# Fitting a helical minibinder to a WXG100 protein

The surface this binder covers runs along neighbouring helices of the target, a WXG100 family type VII secretion target from Actinomycetes. Its middle is largely nonpolar, built from leucine, methionine, valine and phenylalanine, with charged side chains around it and a tryptophan on an adjoining loop. The binder, a 94-residue miniprotein, lays its second and third helices against this surface.

Target sequence: MSGQDLVFHETAVNYMMDDIARAASKLRESGAQMSEFVEHELGEWTDTSEARQAQKACAQRLDTRVEELSGALDALKQAFEDIRQAGIKAETLAFAAVD

Starting binder sequence: SSELQEKVEELKEALEESEDGDGPKDIVLKAYLNVAVRFLEQAEDEEGDDKIIALVLAKVILLLVVEDPPDDPEIVETAIAVLGEVKEEIEELL

Backbone model:
Amino acid sequence: MSGQDLVFHETAVNYMMDDIARAASKLRESGAQMSEFVEHELGEWTDTSEARQAQKACAQRLDTRVEELSGALDALKQAFEDIRQAGIKAETLAFAAVD
Amino acid sequence: SSELQEKVEELKEALEESEDGDGPKDIVLKAYLNVAVRFLEQAEDEEGDDKIIALVLAKVILLLVVEDPPDDPEIVETAIAVLGEVKEEIEELL
Repeated sequence: MSGQDLVFHETAVNYMMDDIARAASKLRESGAQMSEFVEHELGEWTDTSEARQAQKACAQRLDTRVEELSGALDALKQAFEDIRQAGIKAETLAFAAVD
Repeated sequence: SSELQEKVEELKEALEESEDGDGPKDIVLKAYLNVAVRFLEQAEDEEGDDKIIALVLAKVILLLVVEDPPDDPEIVETAIAVLGEVKEEIEELL
């Protein structure tokens, strides 16, 4: 594999890591907005403690799922970071061997 | 996609035609489904990561509803159909 090919692969990995980080951050932000949007949809229906308890239960389940997805994205980014570091180490060892 | 858009319109119609209330669970679930529709309409106008994020948030809501559905069978049937189309669209984008 040529040096130019190796540099191209690292750039692609960095781009993917940046996309994953942005997606995880946006997912957490939009997940936090869900309860606000639901409040607007419910409007004046918040008069009963039963409605508030049902909404809270749904919100907790959604928050849990969003955190699971965001955490999976964090783990995927870490896996790509590990690949990137392994590629840099391999390239460094290859250059040292030529000398 | 046109298939996703068609199913979203069917879900919107089912939500508009549904009667208010058997209880607070169903009212809350319908509110969440309206929010899912909002994300799906947003995704229609977006590209790239923003589109995928909107689709994923809609998917999370749809999964919550399918796991503990409201009593209206037309809402449940159309929500399942929308969920299927959302899954396909996410796979195409990834």

All structures and binding outcomes here are computed, and none is measured. Each design adds one or more mutations to the template, meaning the best binder so far, and is compared with it. Mutations always refer to the binder.

## 1. Asp68→Trp

With Asp68→Trp, the predicted interface is about as good as the template's. Asp68, in a binder loop just past helix 3, forms a salt bridge with target Arg61. Tryptophan gives that up and rests against target Ala54, Ala57 and Cys58. The new nonpolar contact may roughly repay the lost charge pair. The starting binder remains the template.

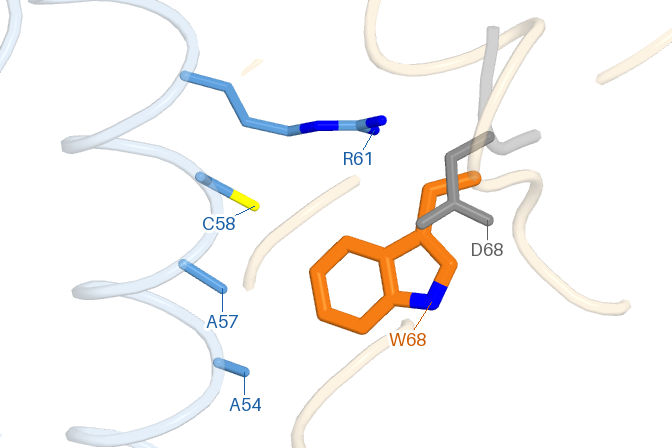
Asp68→Trp near target Ala54, Ala57, Cys58 and Arg61, with the old side chain in gray, the new one in orange and target residues in blue. Dashes in these pictures mark polar contacts in a single prediction; the text goes by what most predictions agree on, which may be fewer bonds.

## 2. Asp49→Ile + Leu64→Met

The effect of Asp49→Ile + Leu64→Met on predicted binding is strongly favorable. Both sit on binder helix 3. Position 49 trades a salt bridge with target Arg22 for packing against target Asp19, Arg22 and Ala23, a reminder that charged residues also offer carbon surface. Met64 touches target Cys58, Arg61 and Leu62, as leucine does, though its unbranched chain may settle among them more easily. Neither mutation can be credited alone, and both enter the template.

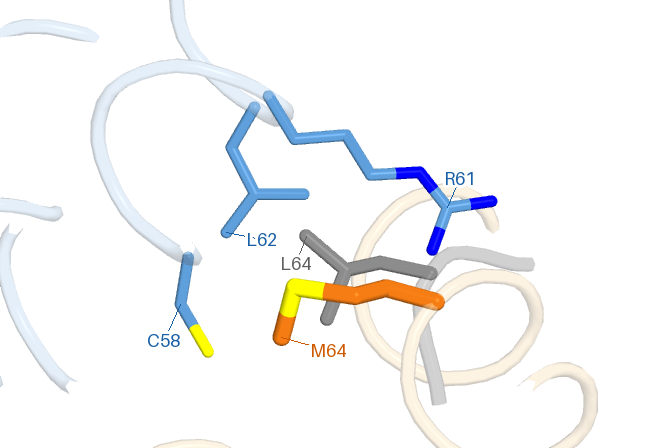
Leu64→Met beside target Cys58, Arg61 and Leu62.

## 3. Tyr32→Phe + Lys87→Glu

Relative to the template, Tyr32→Phe + Lys87→Glu gives a much poorer predicted binder. Tyr32, on binder helix 2, lies against target Val38, Cys58 and Leu62 and hydrogen-bonds to the backbone of target Ala59. Phenylalanine keeps the packing but lacks the hydroxyl for that bond. Position 87, on binder helix 4, makes no lasting target contact with either side chain. The missing hydroxyl is the likelier cause, although the charge reversal could contribute. Neither mutation is kept.

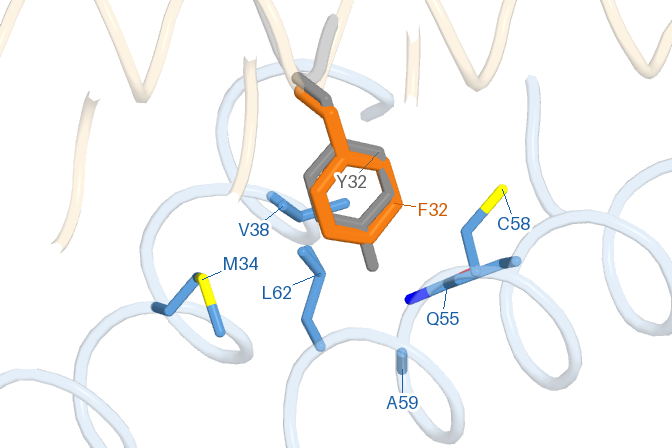
Tyr32→Phe among target Val38, Gln55, Cys58, Ala59 and Leu62.

## 4. Val56→Met

For Val56→Met, the modelled interface is likely worse than the template's. Both side chains at this helix 3 position only graze target Leu69, so the contacts do not explain the decline. Valine stays.

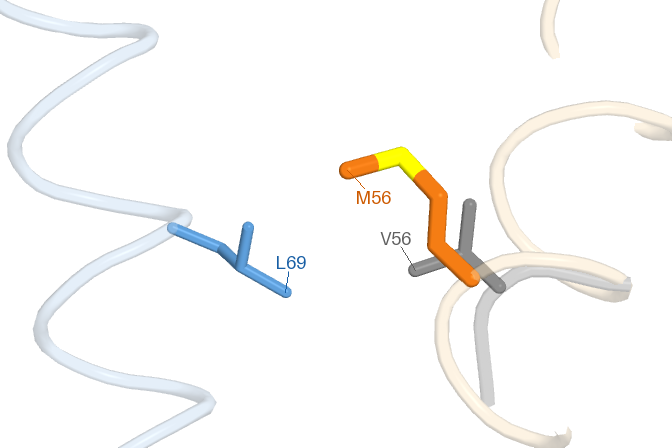
Val56→Met next to target Leu69.

## 5. Leu57→Tyr

Leu57→Tyr has a favorable effect on computed binding. Leucine, on binder helix 3, meets target Leu27 and Ser30. Tyrosine keeps these, extends to target Gly31, Met34 and Val66, and hydrogen-bonds to the backbone of target Leu27 and Gly31. Glycine has no side chain, which plausibly leaves room for the ring and exposes backbone to the hydroxyl.

Elsewhere, binder Tyr32 switches its hydrogen bond from target Ala59 to Gln55, and binder Gln42 gains one to target Gln33. Binder Asp50 now packs against target Lys26, while binder Ile53 leaves target Ala23. Tyr57 joins the template.

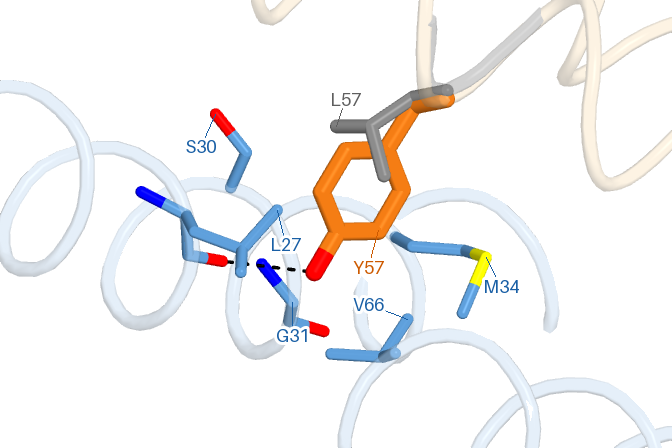
Leu57→Tyr with target Leu27, Ser30, Gly31, Met34 and Val66.

## 6. Arg38→Pro

Arg38→Pro is expected to make the binder far poorer than the template. Arginine leans on target Phe37 from binder helix 2, whereas the proline variant cannot be placed reliably on the target. Proline lacks the backbone amide hydrogen that a helix uses, so it may distort this whole stretch of the interface. Arginine is retained.

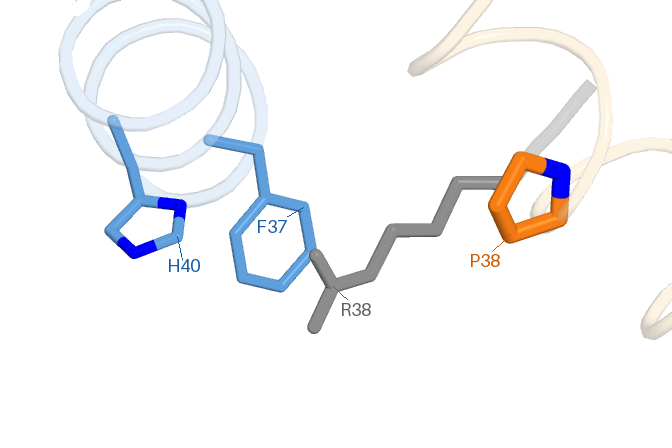
Arg38→Pro near target Phe37 and His40.

## 7. Pro24→His + Asn34→His

With Pro24→His + Asn34→His, the predicted interface falls below the template's. These helix 2 positions keep their partners: target Glu50 and Ala51 for position 24, and target Glu41 for position 34. Binder Phe39 even adds a contact with target Ser30. Neither histidine gains a salt bridge to its neighbouring glutamate, but the contacts give no clear reason for a loss. The template is unchanged.

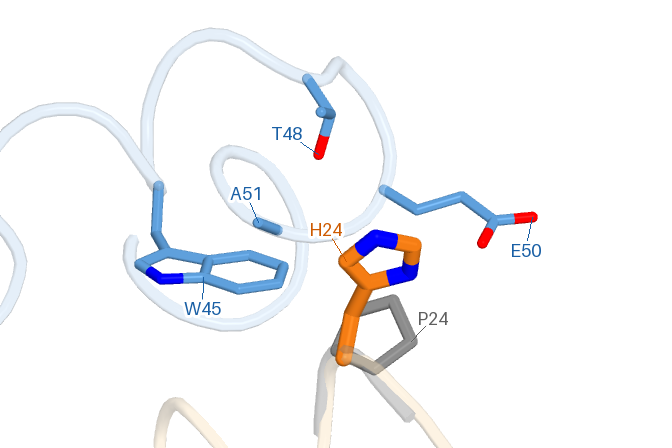
Pro24→His beside target Trp45, Thr48, Glu50 and Ala51.

## 8. Ile61→Met + Met64→Leu

The effect of Ile61→Met + Met64→Leu on modelled binding is severely detrimental. In the template, binder Ile61 touches target Met34 and Leu62. Binder Met64, a turn further along helix 3, touches target Cys58, Arg61 and Leu62 and has a backbone hydrogen bond to that arginine. The variant has no dependable bound structure. Its composition is unchanged, which suggests that side-chain shape matters around target Leu62, though the two effects cannot be separated. Both mutations are dropped.

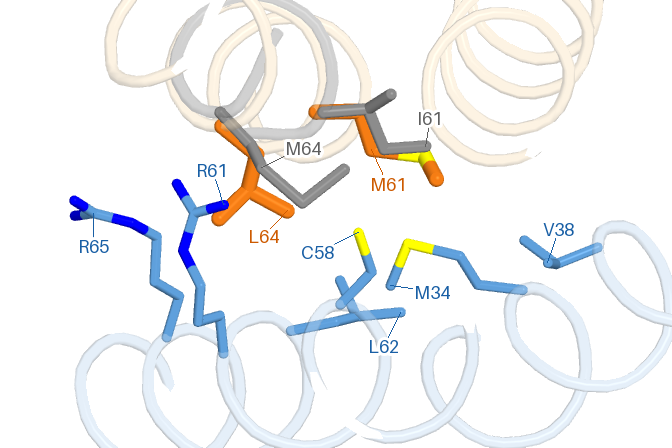
Ile61→Met + Met64→Leu with target Met34, Cys58, Arg61 and Leu62.

## 9. Ala54→Ile + Tyr57→Leu

Compared with the template, Ala54→Ile + Tyr57→Leu yields a poorer predicted binder. Binder position 54, on helix 3, has no consistent target contact before or after. Leu57 still reaches target Leu27, Ser30, Gly31 and Met34, but loses target Val66 and the backbone hydrogen bonds. Among other shifts, binder Gln42 releases target Gln33, and binder Tyr32 leaves target Leu62 and returns its hydrogen bond to target Ala59. Removing Tyr57 probably accounts for the decline, given design 5. Neither mutation is carried forward.

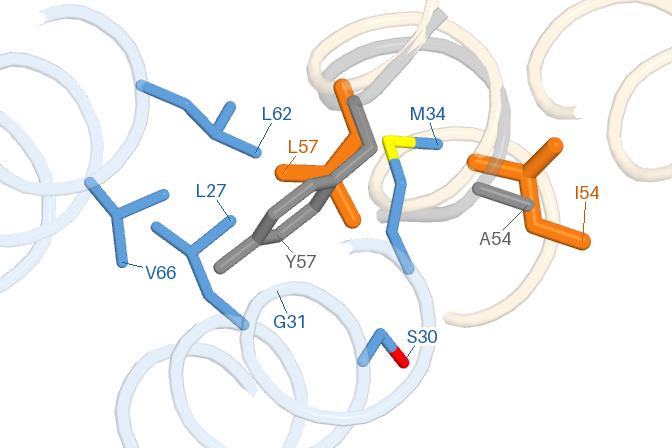
Ala54→Ile + Tyr57→Leu with target Leu27, Ser30, Gly31, Met34 and Val66.

## 10. Pro24→Trp + Tyr57→Leu

For Pro24→Trp + Tyr57→Leu, the computed interface is likely worse than the template's. Binder Trp24 keeps target Glu50 and Ala51 and adds target Trp45. Binder Leu57 gives up target Gly31, Val66 and the backbone hydrogen bonds. The binder also loses its hydrogen bonds to target Gln55 and Gln33, and its Asp50 stops packing against target Lys26. Whatever the tryptophan offers, it apparently cannot make up for the tyrosine. The template stands.

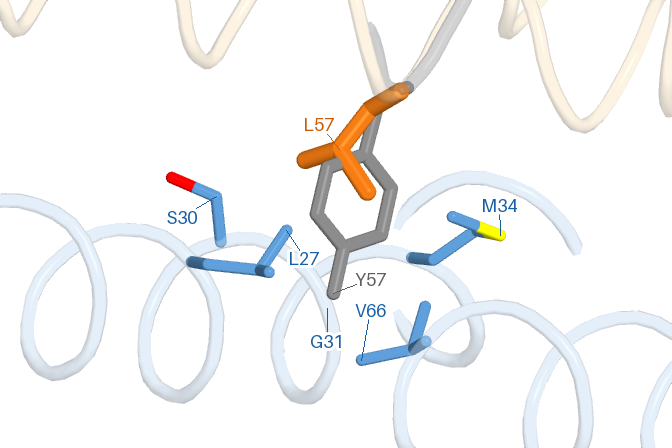
Tyr57→Leu beside target Leu27, Ser30, Gly31, Met34 and Val66.

## 11. Gln42→His + Met64→Tyr

Gln42→His + Met64→Tyr has a strongly detrimental effect on predicted binding. It replaces both the helix 2 glutamine that bonds to target Gln33 and the methionine lying against target Cys58, Arg61 and Leu62. No trustworthy complex emerges, so the new contacts are unknown. A rigid ring may fit badly at position 64, but the histidine could share the blame. Both are set aside.

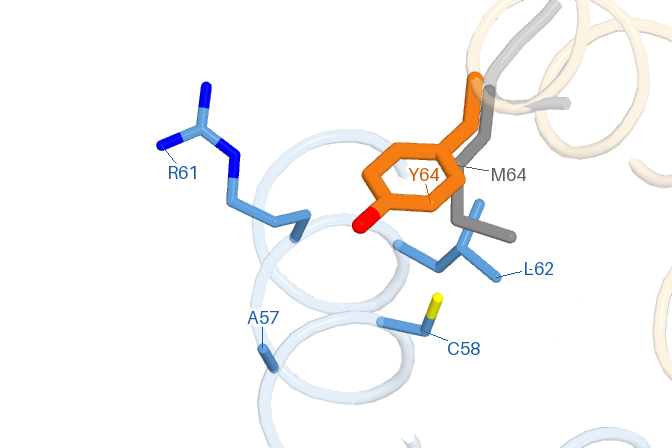
Met64→Tyr near target Ala57, Cys58, Arg61 and Leu62.

## 12. Tyr32→Ala

Relative to the template, Tyr32→Ala makes a far weaker predicted binder. The tyrosine covers target Val38, Cys58 and Leu62 and hydrogen-bonds to target Gln55. With alanine, the binder's placement becomes uncertain. A methyl group presumably cannot fill this space between the target helices, and it offers no hydrogen bond. Tyrosine stays.

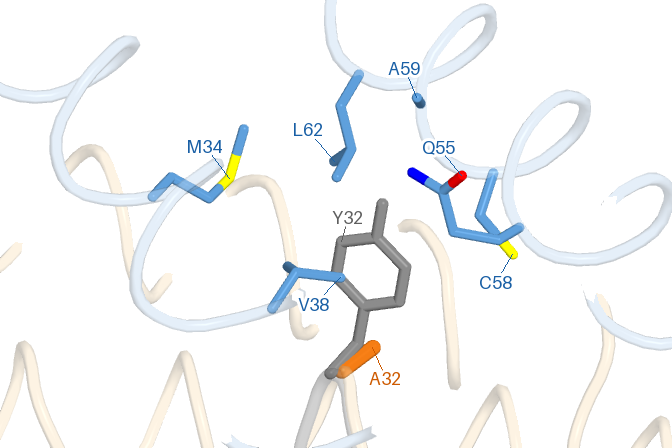
Tyr32→Ala, overlaid on the earlier design's pose, with target Val38, Gln55, Cys58 and Leu62.

## 13. Ile53→Asn

With Ile53→Asn, the modelled interface is much worse than the template's. Isoleucine, on binder helix 3, rests on target Lys26 and Leu27. Asparagine keeps the lysine, loses the leucine and hydrogen-bonds to target Ser30, while binder Asp50 loses its packing against target Lys26. Burying an amide means stripping water from it, a cost the new bond probably fails to repay. Isoleucine is kept.

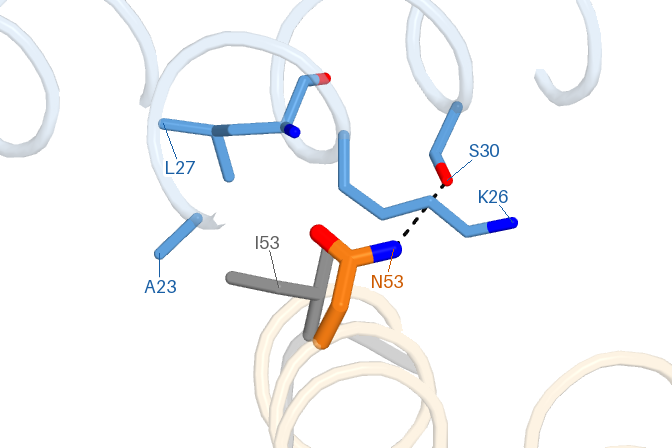
Ile53→Asn among target Ala23, Lys26, Leu27 and Ser30.

## 14. Ile49→Lys

The effect of Ile49→Lys on computed binding is sharply detrimental. Isoleucine spans target Asp19, Arg22 and Ala23, whereas lysine touches only the aspartate, forming a salt bridge with it. An exposed charge pair competes with water and is often worth little, and target Arg22 may also repel the lysine. Together with design 2, this suggests that position 49 benefits more from nonpolar packing than from either charge. The template keeps isoleucine.

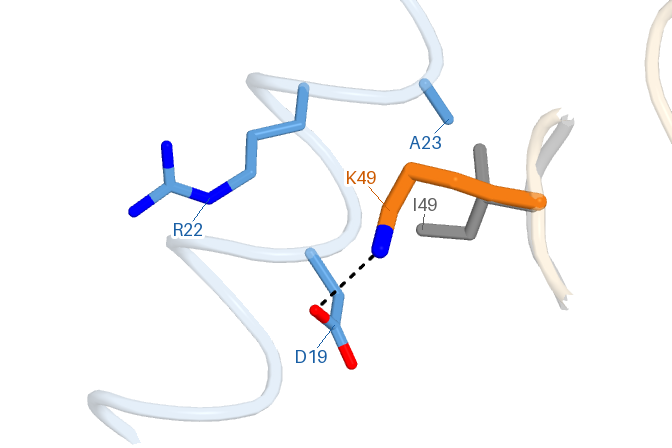
Ile49→Lys beside target Asp19, Arg22 and Ala23.

## 15. Tyr32→Trp

Tyr32→Trp is predicted to leave the binder much poorer than the template. The variant finds no convincing position on the target, so tyrosine's contacts with target Val38, Gln55, Cys58 and Leu62 have no counterpart to inspect. An aromatic ring alone seems insufficient: the indole is wider and cannot put a polar group where the hydroxyl sits. The mutation is discarded.

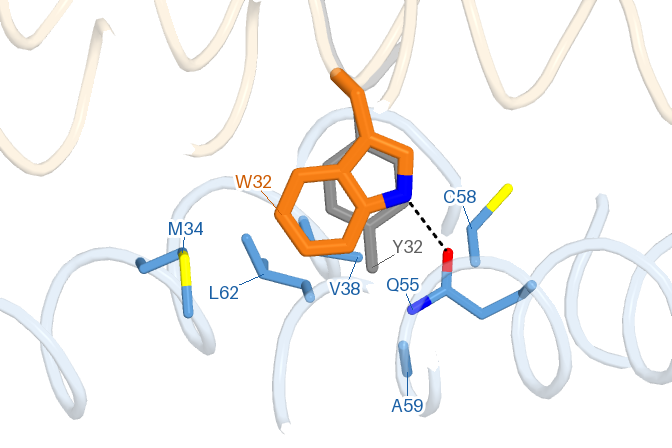
Tyr32→Trp with target Met34, Val38, Gln55, Cys58 and Leu62.

## 16. Val60→Met

For Val60→Met, the predicted interface is likely better than the template's. Valine, on binder helix 3, contacts target Leu62 and Arg65. Methionine keeps the arginine and exchanges the leucine for target Val66 and Leu69, while binder Ile53 slips away from target Leu27. The longer chain probably helps by reaching nonpolar surface beyond valine's range, and methionine also tends to suit a helix better. Met60 enters the template.

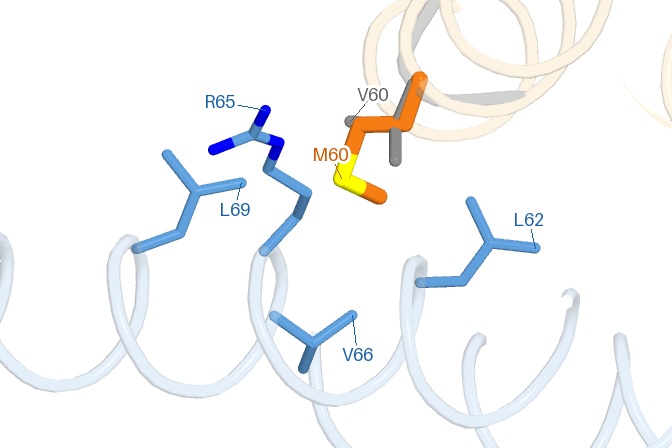
Val60→Met near target Leu62, Arg65, Val66 and Leu69.

## 17. Met64→Phe

Met64→Phe has a large detrimental effect on modelled binding. Phenylalanine still touches target Cys58 and Arg61 but loses target Leu62. Elsewhere, binder Arg38 and Glu46 gain salt bridges to target Glu41 and Lys26, respectively, and binder Phe39 reaches target Ser30, yet these additions do not rescue the design. The stiff ring may be unable to follow methionine into the nonpolar middle of the site. Methionine remains.

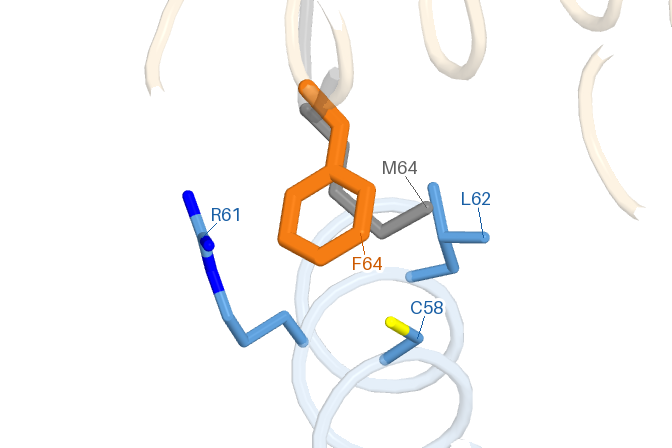
Met64→Phe beside target Cys58, Arg61 and Leu62.

## 18. Tyr32→Ile + Phe39→His

Against the template, Tyr32→Ile + Phe39→His gives a far poorer predicted binder. Position 32 loses its ring and the hydroxyl that bonds to target Gln55. Binder Phe39, which lies on target Met34 and Phe37, becomes smaller and more polar. The bound arrangement is too uncertain to read, and either change to helix 2 could be responsible. Neither is adopted.

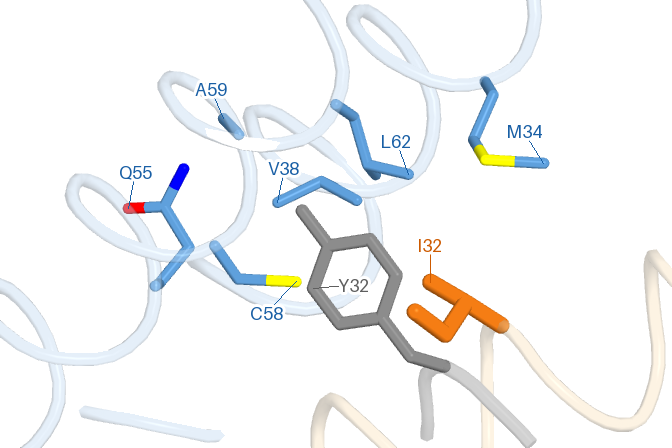
Tyr32→Ile among target Val38, Gln55, Cys58 and Leu62.

## 19. Phe39→Ser + Ile61→His

With Phe39→Ser + Ile61→His, the computed interface is far worse than the template's. Binder Phe39 and Ile61 converge on target Met34 from different helices, and also touch target Phe37 and Leu62, respectively. The variant yields no reliable complex. Polar replacements plausibly undermine this hydrophobic cluster, though their separate costs are unknown. The template is retained.

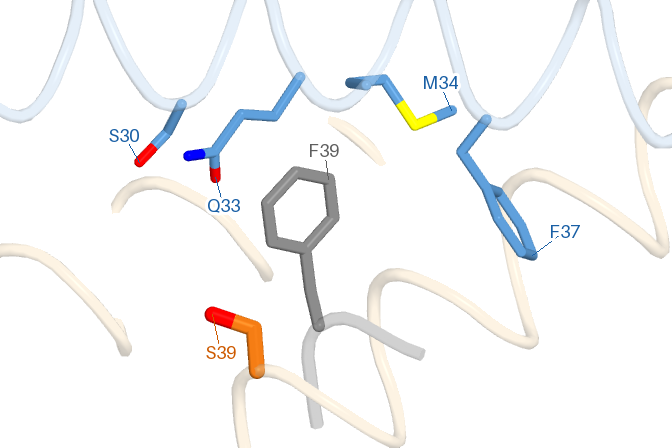
Phe39→Ser near target Ser30, Gln33, Met34 and Phe37.

## The final binder

Design 16 is the best overall. It carries Asp49→Ile + Leu57→Tyr + Val60→Met + Leu64→Met, all on helix 3, and is predicted to bind far better than the starting binder, with a confidently modelled interface.

Final binder sequence: SSELQEKVEELKEALEESEDGDGPKDIVLKAYLNVAVRFLEQAEDEEGIDKIIALVYAKMILLMVVEDPPDDPEIVETAIAVLGEVKEEIEELL

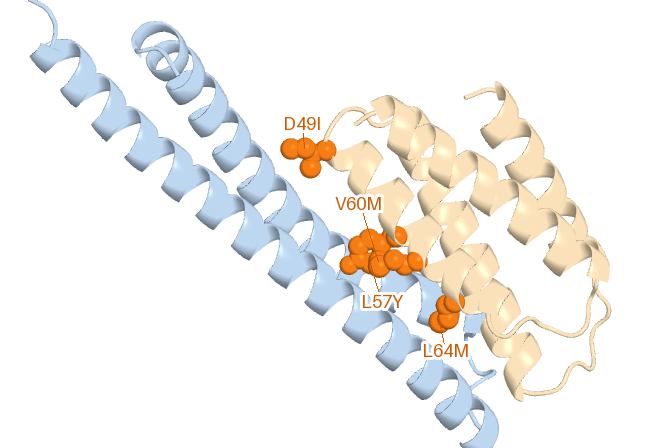
The whole final complex, with the target in pale blue, the binder in pale orange and side chains that differ from the start as orange spheres.

## What this target wants from a binder

The predictions favor a nonpolar core with tyrosines that both pack and hydrogen-bond. Binder Tyr32 covers target Val38, Cys58 and Leu62 while bonding to target Gln55, and binder Tyr57 reaches the target backbone at Leu27 and Gly31. Along helix 3, they favor flexible methionines at binder positions 60 and 64, facing the target helix from Cys58 to Leu69, and isoleucines at 49 and 53, even beside charged target residues. Binder Phe39 and Ile61 appear worth preserving around target Met34, although that evidence comes only from paired mutations.

The predictions disfavor replacing either tyrosine, or giving the binder a ring at 64, lysine at 49, asparagine at 53, methionine at 56 or proline at 38 within helix 2. They also argue against giving up well-fitted nonpolar packing merely to gain a salt bridge or a hydrogen bond.